Designing a minibinder against a thioesterase domain-containing protein

A phenylalanine at the end of a target strand marks this site, touched by both a strand and a helix of the starting binder. The target is a thioesterase domain-containing protein from Alphaproteobacteria, and the binder has 65 residues. All structures and binding effects here are computed predictions, not experimental findings.

Target sequence: MTVHTLPARVYWEDTDASGLVYHASYIRFMERGRTELLRSLGIEQSQLLDRALGIPIYFVVRAMQLDFRKPAALDDMLSVETRPMELGGASLTLDQRVLRGDETLVTAIVKVVCVEAGRARRLPHDVREKFERLVAGDIDR

Starting binder: MLSEKELAKLEAFKKGAPKPIINVDGIEMTFEKDGKSNKVTIKMDDFFFKKEYLFILDIIEYVFR

Backbone model:
Amino acid sequence: MTVHTLPARVYWEDTDASGLVYHASYIRFMERGRTELLRSLGIEQSQLLDRALGIPIYFVVRAMQLDFRKPAALDDMLSVETRPMELGGASLTLDQRVLRGDETLVTAIVKVVCVEAGRARRLPHDVREKFERLVAGDIDR
Amino acid sequence: MLSEKELAKLEAFKKGAPKPIINVDGIEMTFEKDGKSNKVTIKMDDFFFKKEYLFILDIIEYVFR
């Protein structure tokens, strides 16, 4: 699969008093989307943090470009799409979207970097291979 | 957390001034809006803990409300 999809129901906690979703809530939805993409590839971030003999590794957001186009509201059922765009030595760039049905509400370009001991490091080999296969599938036309 | 100078830039943007660049604790934020979309670009010079992430979310909400 070249696009990961995560459902997200809008609850009161996600909205202001009028029932419209906070801008920040979309960012939290997208964070969950990235987490579940990694999980679907067998990459559990808690295990990377709990390395027995090594310094923990983790992914952090290095850059984010967000476009808030249309609001969502209380009780909406949203879909968070995450697809890989580009793979670097230490980084992965992801294209994320928040949709309601066929309607795109928010788009984001998110660059994440693999970090160890406060410094960027090369992606682990098995992580890189998994993303290479996904990126290749996205460009098979 | 925001200085008076950075806050004044955000207030000016909300009143129609062009694209401010906000720098706080190694985080650069650029805001842009037109009639159809509200845009923000975020770049981080250093990697930070979740506390700085939550601060970024608060700024975005303040600006686009």

The binder's third strand pairs with the target backbone from Arg62 to Phe68. The following binder loop reaches target Val60, Val113 and Val115, and the binder's second helix lies against target His23, Ala24 and Ile27. Each variant is made from, and compared with, the best design so far, called the working design.

1. S37I+F48M changes binder Ser37, which hydrogen-bonds to target Asp67 and touches Arg69, and loop residue Phe48, which has no steady contact. With both applied, predicted binding is enhanced. Ile37 rests against the same two target residues, while Met48 packs against target Val61 and forms a backbone hydrogen bond with it, possibly extending the strand pairing. Both mutations are kept.

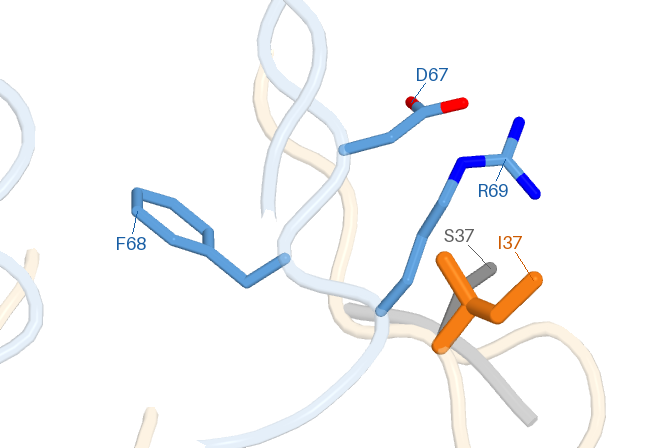
S37I beside target Asp67, Phe68 and Arg69, with the old side chain gray, the new one orange and target residues blue. The close-ups each come from a single predicted structure, whose polar contacts are dashed; some don't hold up in repeat predictions, and the text doesn't count them.

2. Y53H+F64L alters two aromatics of the binder helix: Tyr53, on target Ile27, and Phe64, on target His23 and Phe68. This variant plausibly binds worse, according to the model. His53 has no steady contact, while Leu64 keeps both partners. The smaller side chains probably bury less nonpolar surface.

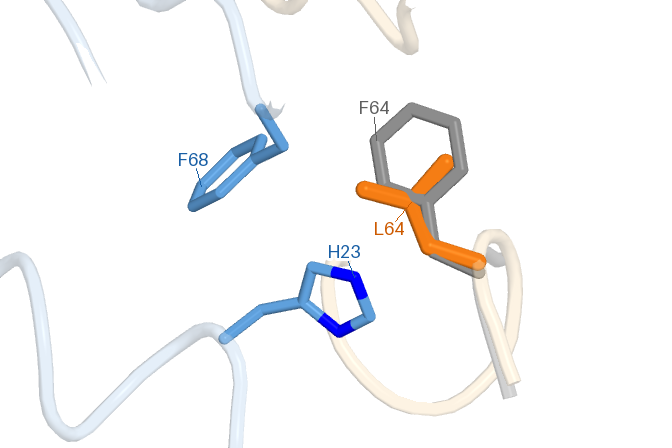
F64L with target His23 and Phe68.

3. K39N+Y53M replaces binder Lys39, which lies against target Asp67, and Tyr53, against target Ile27. Taken together, the mutations are predicted to disfavor binding strongly. Asn39 still touches Asp67, but Met53 shifts to target Met64. Losing the ring, or a positive charge near the aspartate, may be responsible.

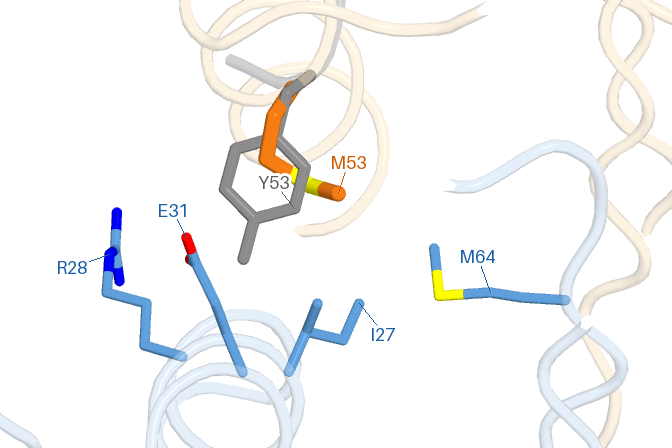
Y53M among target Ile27, Arg28, Glu31 and Met64.

4. L57E+F64S changes binder Leu57, which covers target Ala24, Ile27 and Arg28, and Phe64, on target His23 and Phe68. With these applied, expected binding is greatly reduced. Glu57 forms a salt bridge with Arg28 but leaves Ile27, and Ser64 leaves Phe68. The charge pair apparently cannot repay the lost hydrophobic packing.

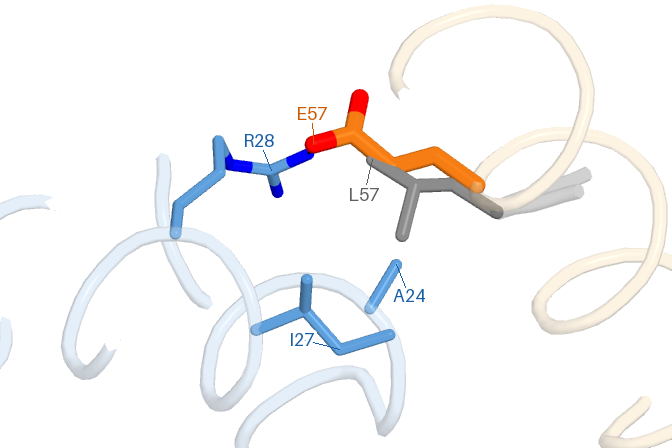
L57E facing target Ala24, Ile27 and Arg28.

5. I42F+M48F+F64L alters binder Ile42, paired with target Met64; Met48, paired with target Val61; and Phe64, on target His23 and Phe68. The resulting binder is predicted to bind worse. Phe42 adds contact with Val61 and Leu64 keeps its partners, but Phe48 disengages. The lost backbone bond at position 48 is one likely cost.

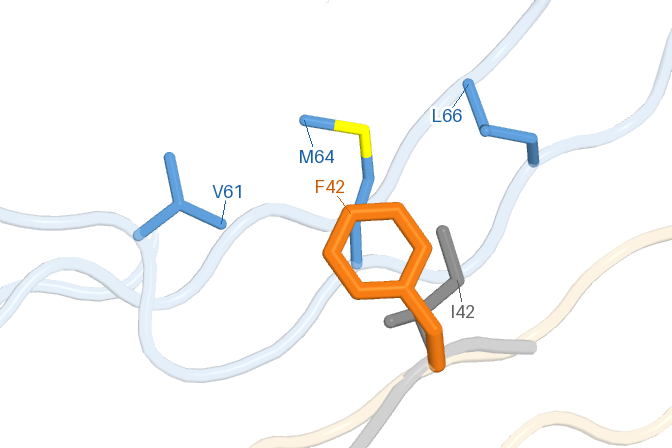
I42F near target Val61, Met64 and Leu66.

6. M44L+L57G replaces binder Met44, whose backbone bonds to target Arg62, and Leu57, on target Ala24, Ile27 and Arg28. In the model, the pair appears to disfavor binding strongly. Leu44 preserves the bonds, whereas Gly57 only grazes Ala24. Glycine probably leaves a gap and may also destabilize the helix.

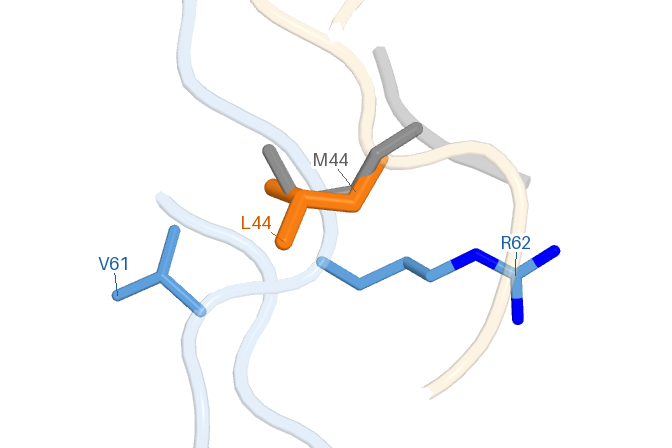
M44L beside target Val61 and Arg62.

7. F47H+Y53L changes binder Phe47, a loop residue on target Val60, Val115 and Arg119, and Tyr53, on target Ile27. With both applied, predicted binding falls sharply. The binder cannot be placed reliably, so contacts offer no explanation, although polar histidine may suit the valine patch poorly.

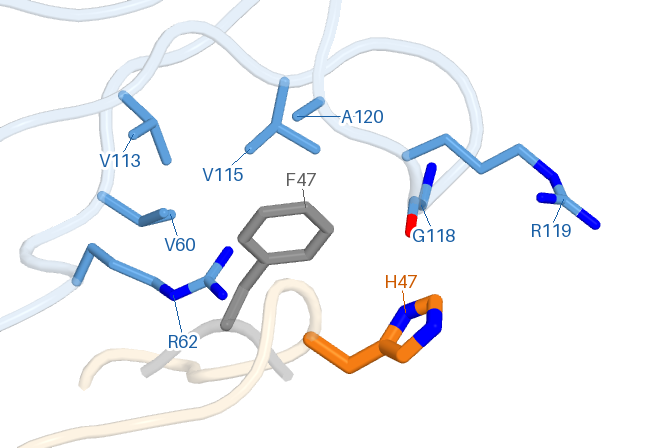
F47H near target Val60, Val113, Val115 and Arg119.

8. N38Y+I42F enlarges two binder strand residues: Asn38, hydrogen-bonded to target His23 and the Phe68 backbone, and Ile42, paired with target Met64. This variant is expected to bind far worse. No trustworthy arrangement of the complex emerges, so crowding by the two rings is only a guess.

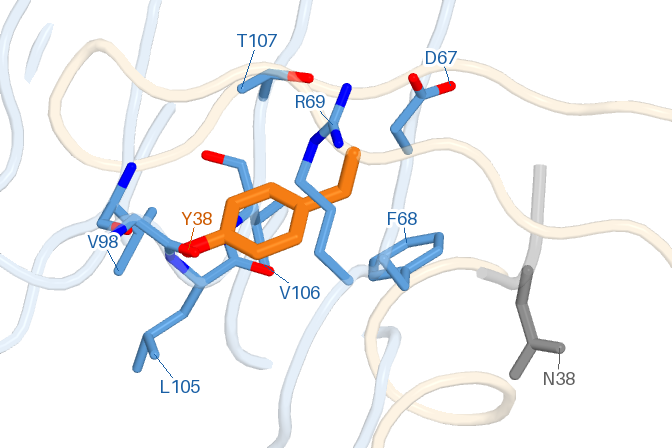
N38Y, overlaid on the earlier design's pose, near target Asp67, Phe68, Arg69 and Leu105.

9. I37S+I42S puts serine at binder Ile37, on target Asp67 and Arg69, and at Ile42, on target Met64. Together they appear to lower predicted binding. Ser37 regains its hydrogen bond to Asp67, while Ser42 keeps the backbone bond to Met64 but loses the packing. Strand pairing seems to benefit from nonpolar side-chain support.

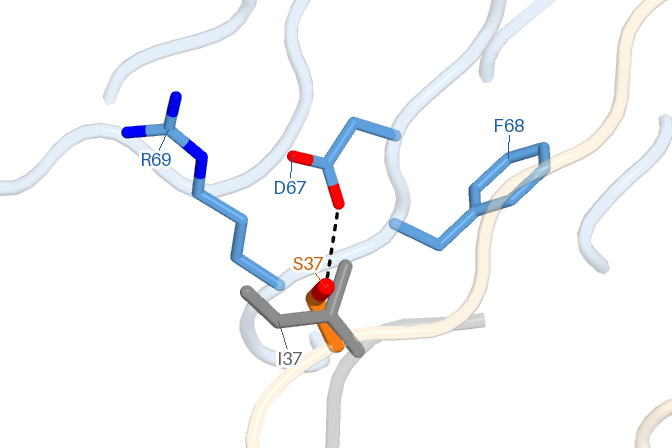
I37S beside target Asp67, Phe68 and Arg69.

10. V40L+Y53W enlarges binder Val40, paired with target Leu66, and Tyr53, on target Ile27. With these applied, modelled binding is reduced. Leu40 additionally reaches target Phe68 and Trp53 reaches target Met64, but binder Ile60 loses Phe68. The extra bulk may displace existing packing.

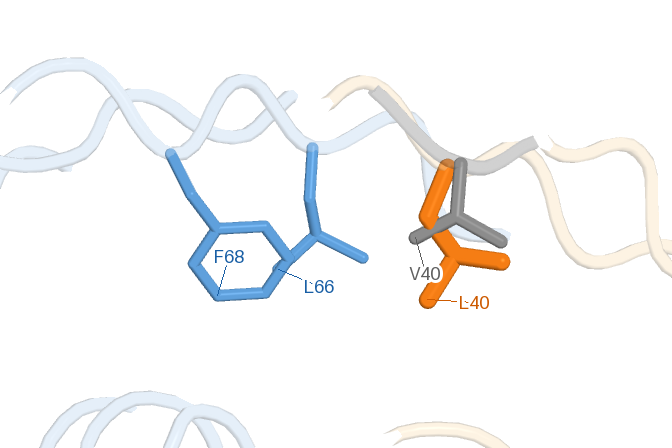
V40L with target Leu66 and Phe68.

11. M44Y+M48W puts aromatics at binder Met44 and Met48, which pair with target Arg62 and Val61 respectively. The model suggests that this variant binds much worse. Both pairings survive and Trp48 reaches target Met64, but a second bond to Arg62 disappears, as do distant bonds to target His23 and Ala24. The large rings may shift the whole binder.

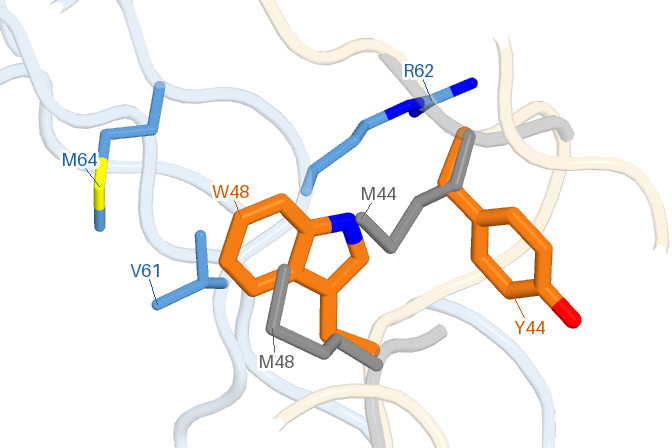
M44Y+M48W near target Val61, Arg62 and Met64.

12. E28K+N38K+F47Y changes binder Glu28, without steady contact; Asn38, bonded to target His23 and Phe68; and Phe47, on target Val60, Val115 and Arg119. As a set, these are predicted to favor binding. Lys28 stays off the target, Lys38 retains the Phe68 backbone bond, and Tyr47 lies against target Arg62, Val113, Val115 and Ala120. Repacking or added positive charge could help, but neither is isolated. All three are kept.

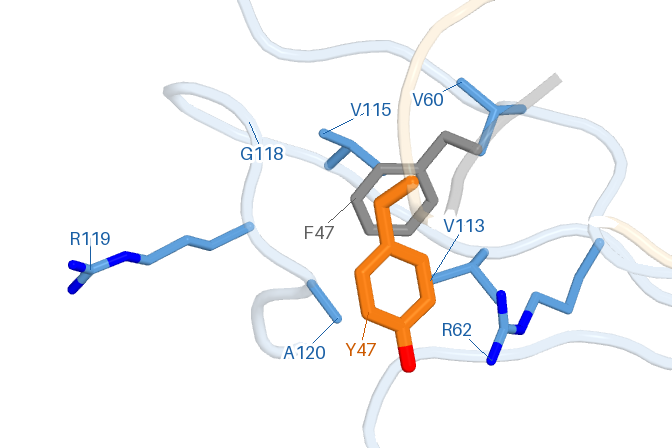
F47Y among target Val60, Arg62, Val113, Val115 and Ala120.

13. I60V+E61Q alters binder helix residues Ile60, now without steady contact, and Glu61, hydrogen-bonded to target His23. With both applied, computed binding is enhanced. Binder Val60 meets target His23, Ile27 and Phe68, while Gln61 touches target Tyr22 and bonds to the backbone of His23 and Ala24. A smaller side chain and a neutral amide may let the helix settle better. Both join the working design.

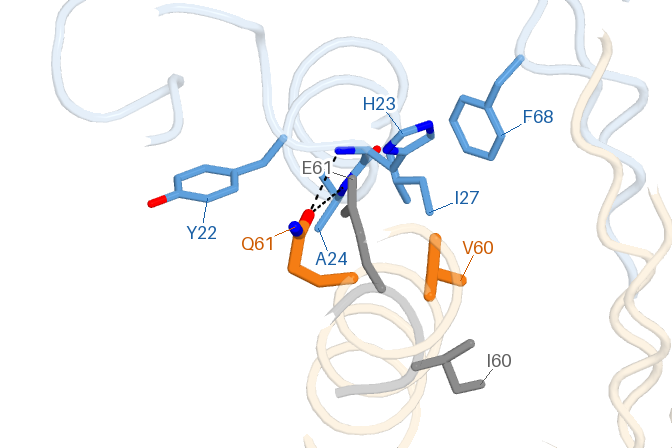
I60V+E61Q facing target Tyr22, His23, Ala24, Ile27 and Phe68.

14. L2I+M44K changes binder Leu2, which has no steady contact, and Met44, which pairs with and rests against target Arg62. This binder is predicted to bind far worse. Ile2 remains uninvolved, Lys44 bonds through its backbone but loses the packing, and binder Ile37 moves to target His23 and Phe68. Repulsion between lysine and arginine is a plausible cause.

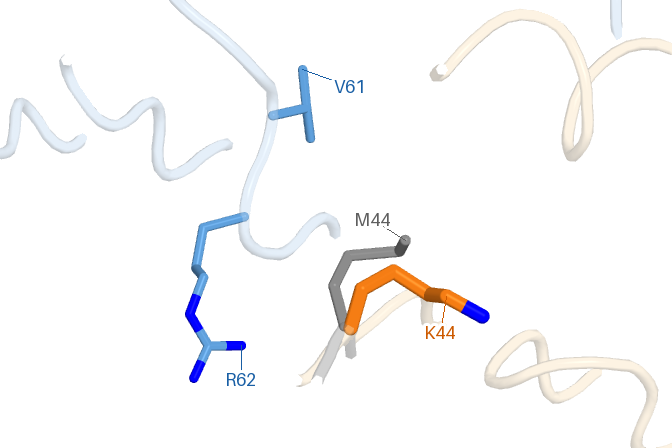
M44K beside target Val61 and Arg62.

15. I42L+L57H+F64L alters binder Ile42, on target Met64; Leu57, on target Ala24, Ile27 and Arg28; and Phe64, on target His23 and Phe68. The combination appears highly unfavorable for modelled binding. The binder's placement is too uncertain to read contacts, but disturbing three hydrophobic positions at once may be too much.

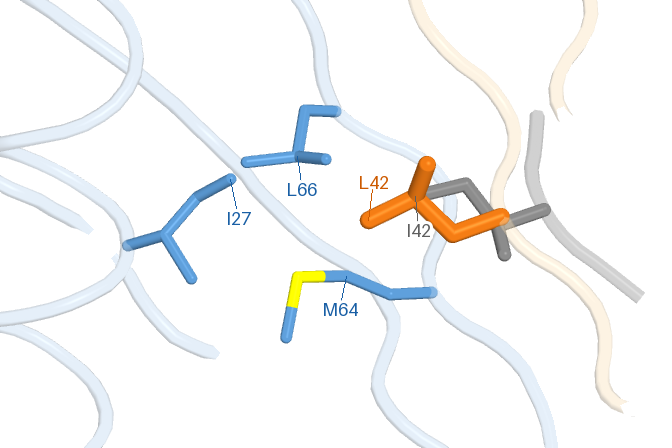
I42L near target Ile27, Met64 and Leu66.

16. I37L+K38E changes binder Ile37, on target Asp67 and Arg69, and Lys38, on target His23 and Phe68. With these applied, expected binding is reduced. Leu37 keeps its partners, and Glu38 holds Phe68 while hydrogen-bonding to His23. The contacts do not explain the decline.

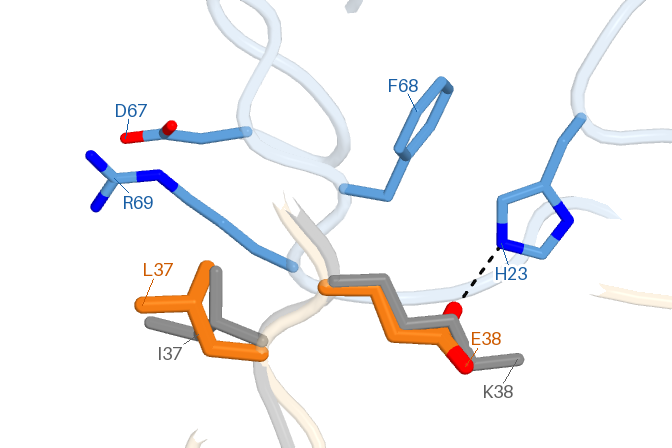
I37L+K38E with target His23, Asp67, Phe68 and Arg69.

17. P20V+D45K replaces binder Pro20, in the first strand and off the interface, and loop residue Asp45, which grazes target Arg62. The model suggests that this variant binds better. Neither position gains contacts, and target Phe68 merely trades binder Val60 for Val40. Contacts therefore explain little, though valine generally suits a strand better than proline. Both mutations are kept.

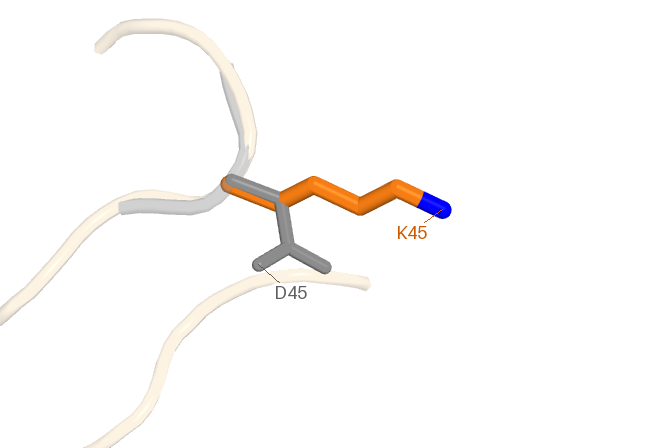
D45K, with no target residue near enough to draw.

18. K38I+Y47F changes binder Lys38, on target His23 and Phe68, and Tyr47, on target Val60, Arg62, Val113 and Val115. Taken together, they appear binding-neutral in the prediction. Ile38 retains Phe68, and Phe47 covers the same patch plus target Ala120, suggesting that the hydroxyl is dispensable. The working design stays unchanged.

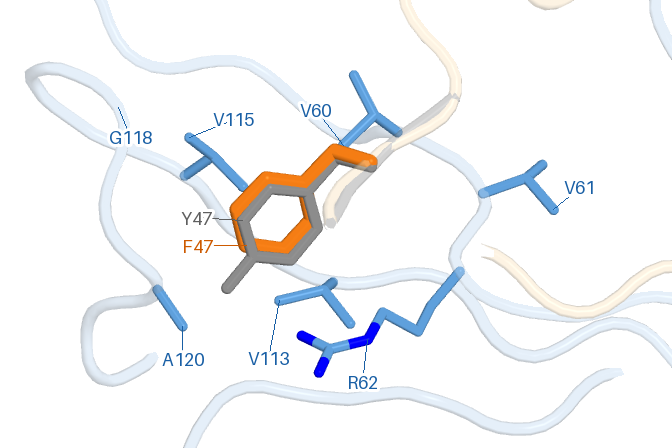
Y47F among target Val60, Arg62, Val113, Val115 and Ala120.

19. K38A+L57A shortens binder Lys38, on target His23 and Phe68, and Leu57, on target Ala24, Ile27 and Arg28. With both applied, predicted binding is greatly reduced. Ala38 still pairs with Phe68, but Ala57 only brushes Ala24 and Arg28, and binder Phe64 loses Phe68. Alanine is probably too small to fill the leucine's place.

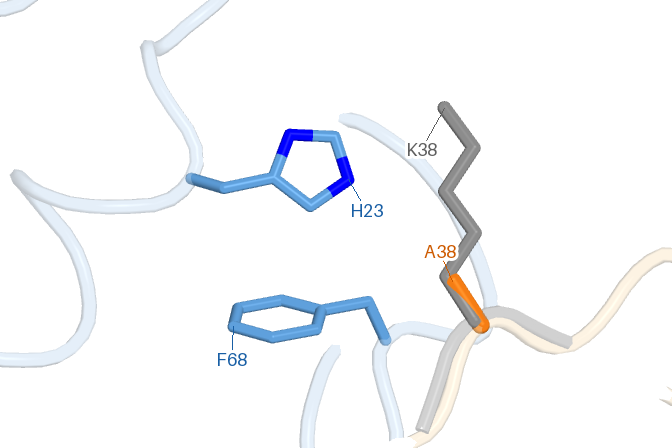
K38A with target His23 and Phe68.

The best design is variant 17, which carries P20V+E28K+S37I+N38K+D45K+F47Y+F48M+I60V+E61Q and is predicted to bind far better than the start.

Final binder: MLSEKELAKLEAFKKGAPKVIINVDGIKMTFEKDGKIKKVTIKMKDYMFKKEYLFILDIVQYVFR

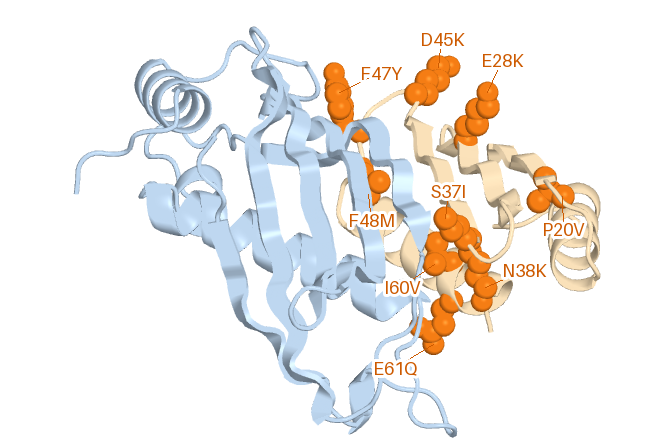
The final complex, with the target pale blue, the binder pale orange and side chains that differ from the start as orange spheres.

The predictions favor a binder whose strand and adjoining loop pair with the target backbone from Val61 to Phe68, through binder positions 38, 40, 42, 44 and 48. Because mutations always come in groups, preferences at single positions are inferences. Moderately sized nonpolar side chains seem to support the pairing best: binder Val40, Ile42, Met44 and Met48. Position 38 accepts lysine or isoleucine, and position 47 suits tyrosine or phenylalanine over the target's valine patch.

On the binder helix, the predictions favor Leu57 against target Ala24, Ile27 and Arg28, since every variant replacing it fares far worse. They also favor retaining binder Tyr53 and Phe64, with a compact valine at 60 and a neutral glutamine at 61. They argue against small or polar residues at 57, bulky rings at 42, 44 and 48, and lysine at 44 beside target Arg62.